# Editing a nanobody against a putative XRE-type DNA-binding protein

The target is a putative XRE-type DNA-binding protein from Longimicrobium, possibly a single domain of it.

Target sequence: MIGHVTPADANIFADLGFEPIEAASLFLRSQLMRELVVIMRQRELKQQEAAALFGVSQPRVSELKRGKIDSFTIDSLVNMLAHAGMEVRVSLKKADEPRVVAPEVEEEWPEPEHALG

Starting nanobody, numbered sequentially along the chain: QVKLEESGGGLVQAGGSLRLSCAASGRTLSNYAAGWFRQTPGKERELVAAILPGSGTTHYADSVKGRFTISRDNAKSTVYLQMNSLKPEDTAVYYCAALSPLDGAEYWGPGTQVTVSS

Backbone model:
């Protein structure tokens, strides 16, 4: 197999099998982290300068560059962008493929306890 | 560019174990989500296991939970799949993938055959 680039709006975390709600959060965080890395590259910032600009410690900038998504919340990323003079705007659209989740039943039996919602 | 190469595949009897390795060259895997996928002829490739960058949150297909473990060693730029209690239905070509959450880049290895005999 030869490597290829996933389209920019594709959610790789969904492709990796993460639950849709978690995948959405991971994807949004990855997009915000990318914007911070773009700022560092465009302004040619060293990690110490980026830490000062983003209002965080140098180890925090290292985690950002390493893509450690689990270490960041959306709130923390918005704060870092704000320190850099960036305003985050949010827009919503309805999901294309809503999911129907069977309520309260963990076993998939033909018996009545497995309900379709 | 990242180049991935799987190793550790082969023939094993049902109930046995194998450990697959996926070595990266070019860049480290520490910034990538990594995954193992498998494919049998005539079927779509299916996820087996995935691990996020950083703290290493994992995800597994239901068919392998409790039997397979994904892990990574960032110092060696290597991702592992420990496969225990193997069954004939685990027979497939296993592919390693590395996916960058920061730029969408996606890399795949050429695959390694795992054959589980009864």
């Amino acid at each position: 197999m030869i490597g290829h680039v996933t389209p920019a709006d594709a959610n790789i975390f969904a492709d990796l099998g993460f639950e849709p709600i978690e995948a959405a959060s991971l994807f949004l965080r990855s997009q915000l982290m990318r914007e911070l890395v773009v700022i560092m590259r465009q302004r040619e910032l060293k990690q110490q300068e980026a830490a000062a600009l983003f209002g965080v410690s140098q180890p925090r900038v290292s985690e950002l560059k390493r893509g450690k998504i689990d270490s960041f919340t959306i709130d923390s990323l918005v704060n870092m962008l704000a320190h850099a003079g960036m305003e985050v705007r949010v827009s919503l659209k309805k999901a294309d493929e809503p999911r129907v989740v069977a309520p309260e039943v963990e076993e998939e039996w033909p018996e009545p306890e497995h309900a379709l919602g | 560019q990242v180049k991935l190469e799987e190793s550790g595949g082969g023939l094993v009897q049902a109930g046995g174990s194998l450990r697959l390795s996926c070595a990266a060259s070019g860049r480290t895997l520490s910034n990538y989500a990594a995954g193992w996928f498998r494919q049998t002829p005539g079927k779509e490739r299916e996820l087996v296991a995935a691990i996020l960058p950083g703290s290493g949150t994992t995800h597994y297909a239901d068919s392998v939970k409790g039997r397979f473990t994904i892990s990574r060693d960032n110092a060696k730029s290597t991702v592992y799949l420990q496969m225990n209690s193997l069954k004939p239905e685990d027979t497939a070509v296993y592919y390693c993938a590395a996916l960058s959450p920061l730029d969408g880049a996606e890399y795949w290895g050429p695959g390694t055959q795992v054959t589980v005999s009864s």

All structures and binding outcomes here are computed, not measured.

## Round 1: N31->D, L52->N, S55->E

Predicted binding is weaker with N31->D, L52->N and S55->E, so the starting design remains the current lead. There, binder N31 touches target R66, L52 rests against target F13, F18 and L26, and S55 hydrogen-bonds to target D70. The variant has no reliable pose, but a polar residue in that hydrophobic patch and an acid beside D70 are both plausible liabilities.

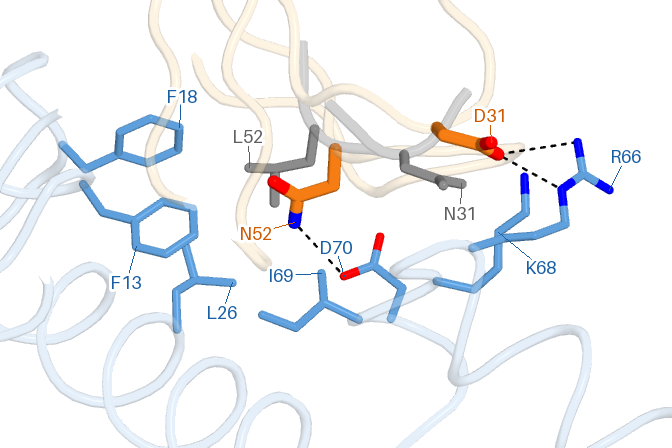
L52->N and N31->D with target F13, F18, L26 and R66, showing old side chains in gray, new ones in orange and target residues in blue. In every panel, a dashed line is a polar contact in that particular model; the text goes by what most predictions agree on, which may be fewer bonds.

## Round 2: P53->Y, E106->T, Y107->N

Together, P53->Y, E106->T and Y107->N are predicted to be deleterious. In the current lead, P53 lies against target G67, E106 hydrogen-bonds to target H4 and T6, and Y107 grazes target G3. The variant cannot be placed with confidence, leaving the cause unclear.

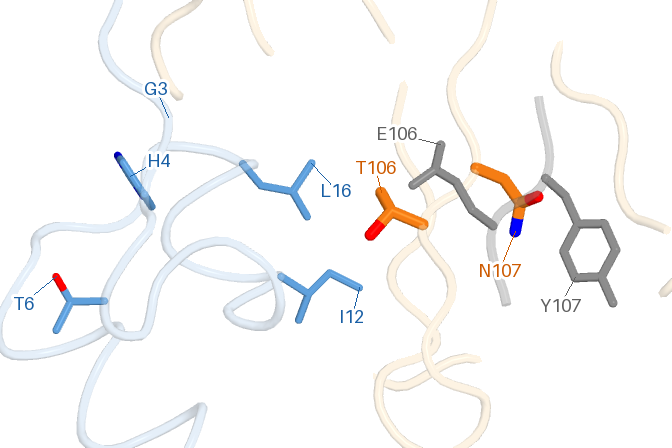
E106->T and Y107->N with target G3, H4 and T6.

## Round 3: G54->N, H59->S, P101->I

With G54->N, H59->S and P101->I, predicted binding is much stronger, and this becomes the current lead. In CDR2, N54 hydrogen-bonds to the backbone of target R66 and leans on K68, which glycine only brushed. The smaller S59 moves its hydrogen bond from the target backbone at G17 to L16. In CDR3, I101 keeps proline's contacts with target F13 and I69, adds G67, and gains a backbone hydrogen bond to R34. Binder S55 loses its bond to target D70, while T57 gains a backbone bond to it. Any of the edits could contribute.

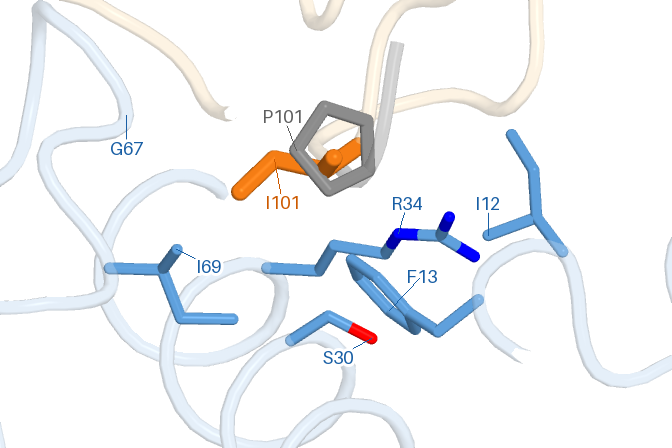
P101->I with target F13, R34, G67 and I69.

## Round 4: G56->H, S59->L

The pair G56->H and S59->L gives weaker predicted binding. H56 finds no stable partner, where glycine skimmed target D70. L59 still meets target G17 and F18, but has no hydroxyl to bond to the L16 backbone, which may explain part of the decline.

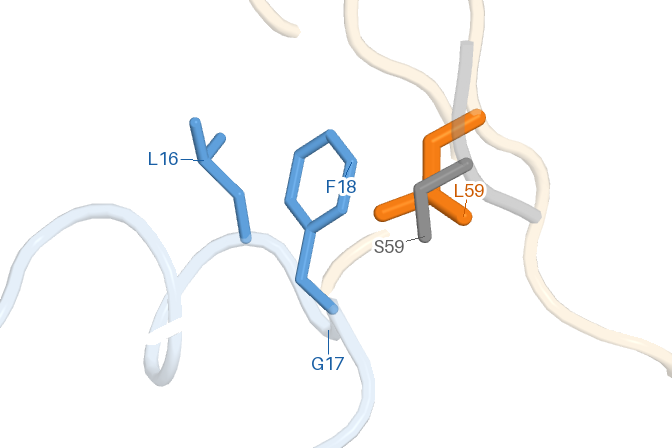
S59->L with target L16, G17 and F18.

## Round 5: G56->D, S59->H, D103->T

Combining G56->D, S59->H and D103->T is predicted to be deleterious. H59 returns to bonding the backbone of target G17 instead of L16, and T103, like the aspartate, only grazes target R34. D56 makes no lasting contact, and its charge may be unwelcome near target D70. Binder L52 and T57 also lose contact with target L26 and F18, respectively.

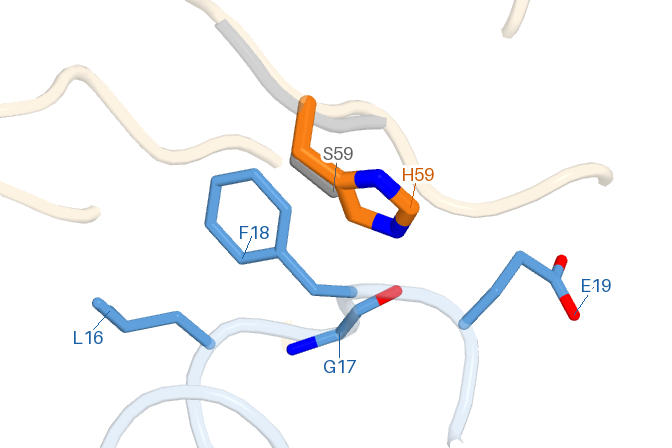
S59->H with target L16, G17 and F18, the old binder overlaid on the new pose.

## Round 6: L52->I, G56->Y

Predicted binding is much weaker after L52->I and G56->Y, and no dependable pose emerges. Isoleucine is as hydrophobic as leucine but branches closer to the backbone, so it may fit target F13, F18 and L26 poorly. The bulky tyrosine replacing glycine near target D70 could equally be responsible.

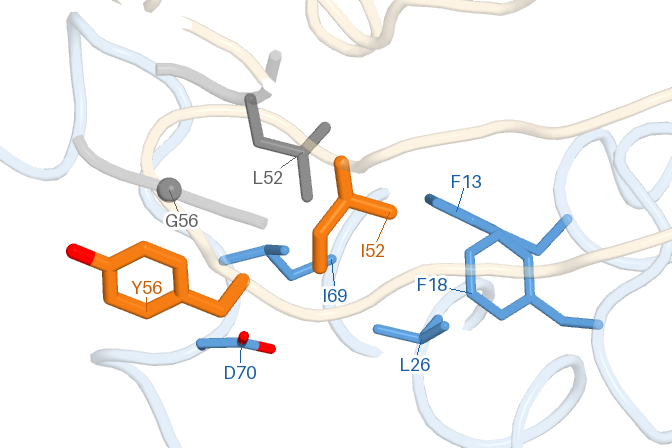
L52->I and G56->Y with target F13, F18, L26 and D70.

## Round 7: P53->S, N54->S, T57->N

The edits P53->S, N54->S and T57->N are predicted to be strongly deleterious. S53 gives up proline's contact with target G67. S54 bonds to target D70 instead of the R66 backbone, while N57 leaves D70 for target E22. These new hydrogen bonds appear to be poor substitutes for the original hold on the target's R66–D70 stretch.

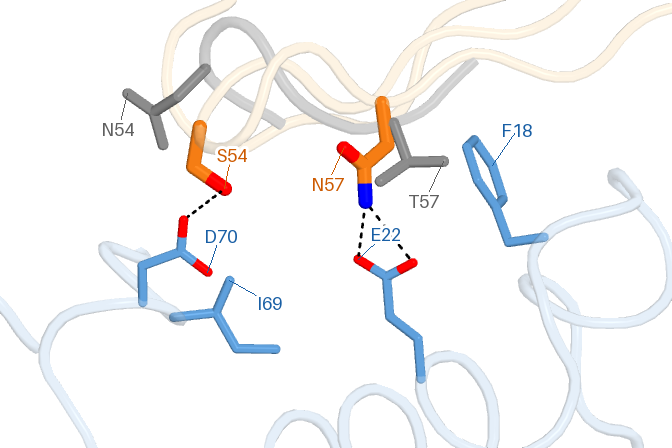
T57->N and N54->S with target F18, E22 and D70, the old binder overlaid on the new pose.

## Round 8: P53->T, S59->N, L102->M

With P53->T, S59->N and L102->M, predicted binding is much weaker. The edits replace the proline against target G67, the serine bonded to target L16, and the leucine nestled among target M33, V37, K65 and G67. Flexible methionine may fill that space less snugly, but without a trustworthy pose no edit can be singled out.

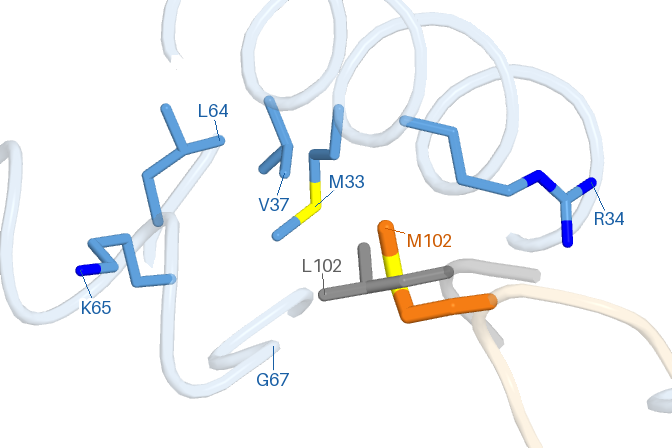
L102->M with target M33, V37, K65 and G67.

## Round 9: N31->Y, S59->Y, L99->I

The combination N31->Y, S59->Y and L99->I is predicted to be strongly deleterious. Y31 still touches target R66, and I99 keeps leucine's partners, target I12 and L16. The clearest change is at Y59, which bonds to target E22 but abandons L16 and G17, suggesting that a large ring suits this site poorly.

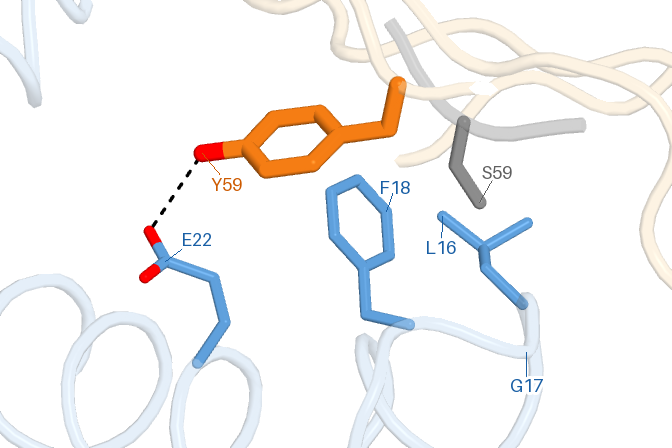
S59->Y with target L16, G17, F18 and E22.

## Round 10: N54->I, G56->D

Predicted binding weakens with N54->I and G56->D. I54 lies against target R66 and K68, but its hydrocarbon side chain cannot reproduce asparagine's bond to the R66 backbone. D56 again has no steady partner, and binder T57 loses its backbone bond to target D70. Either edit could be costly.

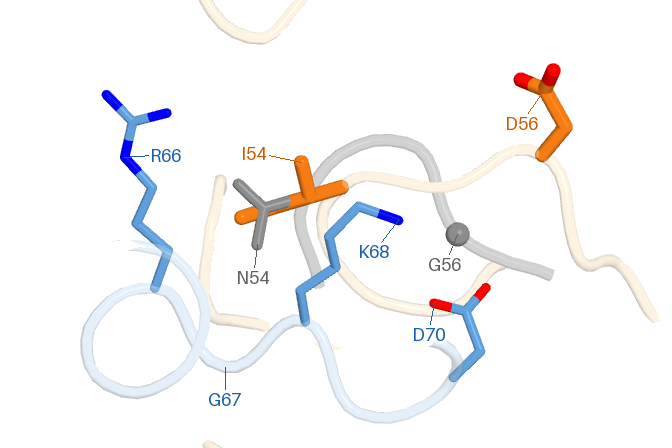
N54->I and G56->D with target R66, K68 and D70.

## Round 11: N31->D, D103->T, G104->K

Together, N31->D, D103->T and G104->K are predicted to be beneficial, and all carry forward into the current lead. In CDR1, D31 keeps asparagine's contact with target R66 and adds a salt bridge, the likeliest source of the gain. T103 loses a faint contact with target R34, and K104 brings a like charge close to that arginine, so neither offers an obvious advantage. N31->D also appeared in round 1, a reminder that companion edits can change the outcome.

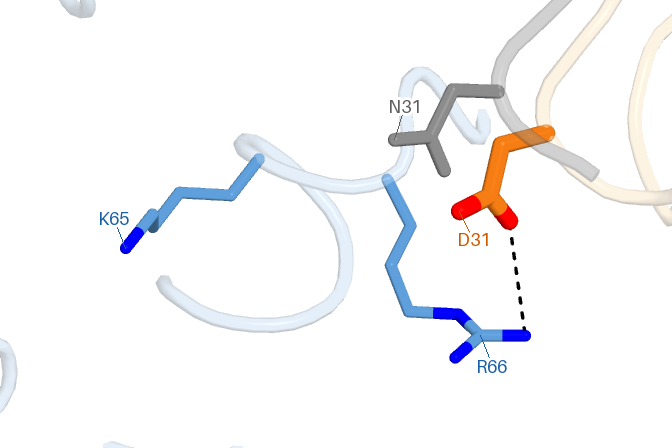
N31->D with target K65 and R66.

## Round 12: A33->P, L52->I, T58->M

Predicted binding is much weaker with A33->P, L52->I and T58->M, and the pose is uncertain. Binder A33 and T58 only skim target L16 and F18, respectively, whereas L52 sits among target F13, F18, L26 and I69. Suspicion again falls on isoleucine, although proline could also distort CDR1.

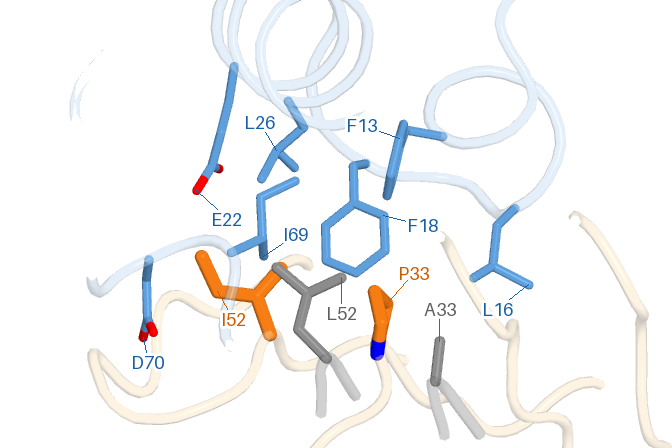
L52->I and A33->P with target F13, L16, F18, L26 and I69.

## Round 13: A34->V, L99->F

A34->V and L99->F give stronger predicted binding, and this design takes over as the current lead. Binder L99 had been left only brushing target L16, whereas the larger phenylalanine settles against both I12 and L16. Better hydrophobic coverage probably explains the gain. Binder position 34 has no steady target contact before or after, so any effect of valine would likely be indirect.

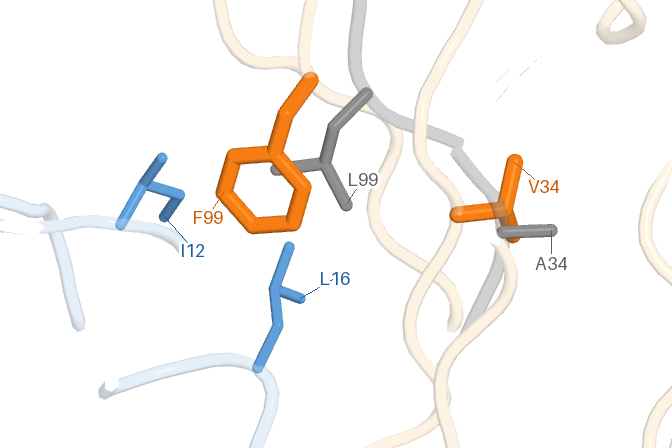
L99->F and A34->V with target I12 and L16.

## Round 14: S59->Y, L102->N, K104->R

The set S59->Y, L102->N and K104->R is predicted to be strongly deleterious. The pose shifts, and Y59 again lacks the bond to target L16. N102 trades leucine's nonpolar contacts, including target M33 and V37, for hydrogen bonds to the L64 and K65 backbone. R104 reaches target V5, T6 and A8 while staying near the like-charged R34. The added contacts apparently cannot offset the losses.

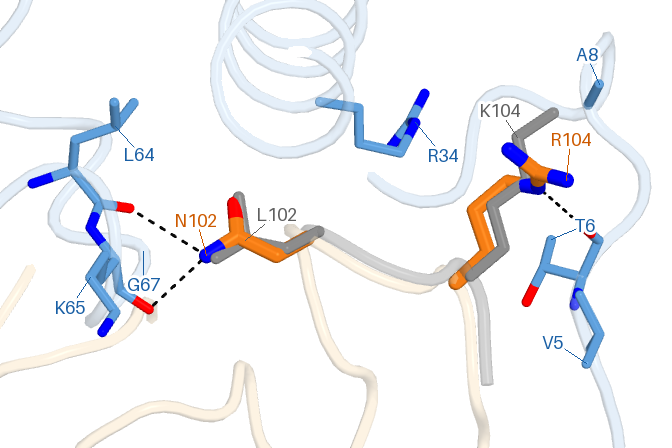
L102->N and K104->R with target T6, R34, L64 and K65.

## Round 15: D31->N, L52->Y, T57->S

After D31->N, L52->Y and T57->S, predicted binding is much weaker. N31 loses the salt bridge to target R66, Y52 reaches target I69 but leaves F13, and S57 bonds to target E22 instead of D70. The pose moves, and binder N54 loses its bonds to R66. With several anchors disturbed, the cost may be shared.

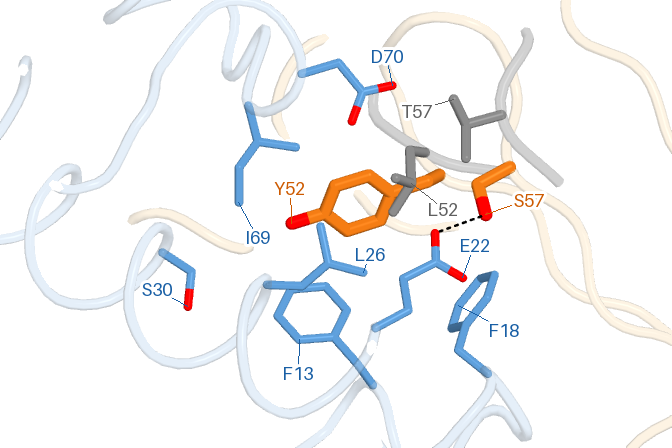
L52->Y and T57->S with target F13, F18, E22, I69 and D70.

## Round 16: F99->V, I101->Y, K104->N

Making F99->V, I101->Y and K104->N is predicted to be deleterious. Y101 keeps isoleucine's contacts and adds a bond to the backbone of target G67, while N104 replaces charge repulsion with a hydrogen bond to target R34. However, the small V99 no longer reaches target L16, and binder L102 loses target V37 and K65. Lost hydrophobic contact may outweigh the polar gains.

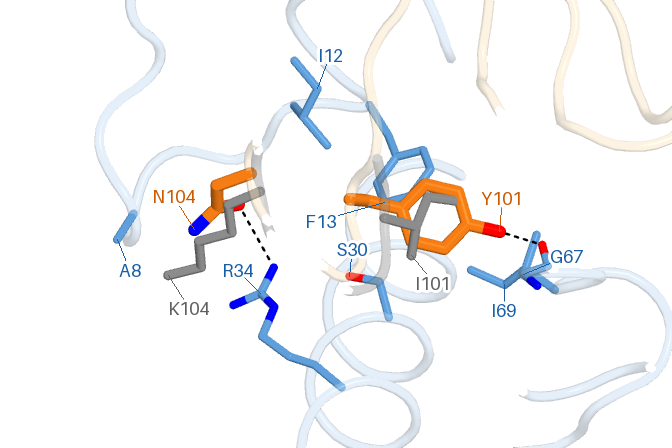
I101->Y and K104->N with target F13, S30, R34 and G67.

## Round 17: G35->S, I101->V, L102->F

Predicted binding is weaker with G35->S, I101->V and L102->F. S35, like glycine, only grazes target L16. The shorter V101 retains target F13 but loses S30, I69 and the backbone bond to R34. F102 picks up a backbone bond to R34 and leaves target K65. The reduced reach at position 101 is a plausible cause.

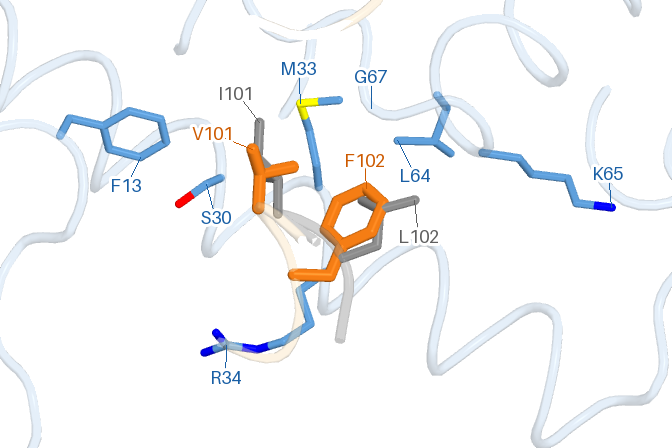
L102->F and I101->V with target F13, S30, M33, R34 and K65.

## The final design and what the target wants

The round 13 design is the best overall, with a confidently modelled interface and much stronger predicted binding than the start. It carries N31->D, A34->V, G54->N, H59->S, L99->F, P101->I, D103->T and G104->K.

Final sequence: QVKLEESGGGLVQAGGSLRLSCAASGRTLSDYAVGWFRQTPGKERELVAAILPNSGTTSYADSVKGRFTISRDNAKSTVYLQMNSLKPEDTAVYYCAAFSILTKAEYWGPGTQVTVSS

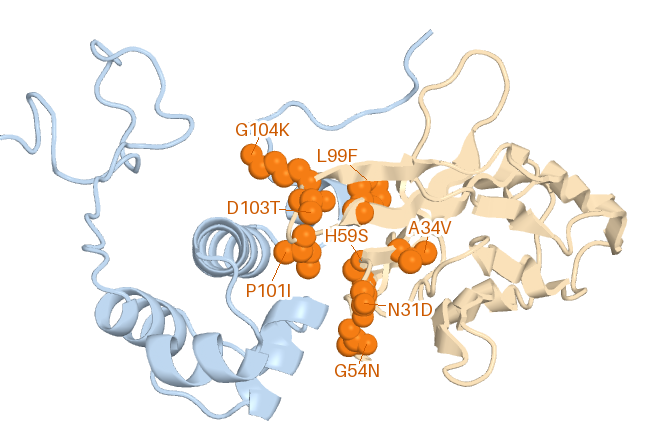
The final complex, with the target in pale blue, the binder in pale orange and side chains that differ from the start as orange spheres.

Because edits came in groups, individual preferences are inferences. The predictions favor well-fitted hydrophobic side chains on the binder: L52 against target F13, F18 and L26; F99 against target I12 and L16; I101 against target F13, S30 and I69; and L102 against target M33 and V37. Binder F37, L47 and A50 also cover target L16, and P53 rests on target G67.

Around these, they favor specific polar partners: an acid at binder position 31 and asparagine at 54 for target R66, hydroxyls at 55 and 57 for target D70, and a small serine at 59 for the target's L16 backbone.

They argue against replacing binder L52, P53 or G56, enlarging position 59, shrinking 99 or 101, or making 102 polar. Above all, they discourage trading a fitted hydrophobic contact for extra hydrogen bonds.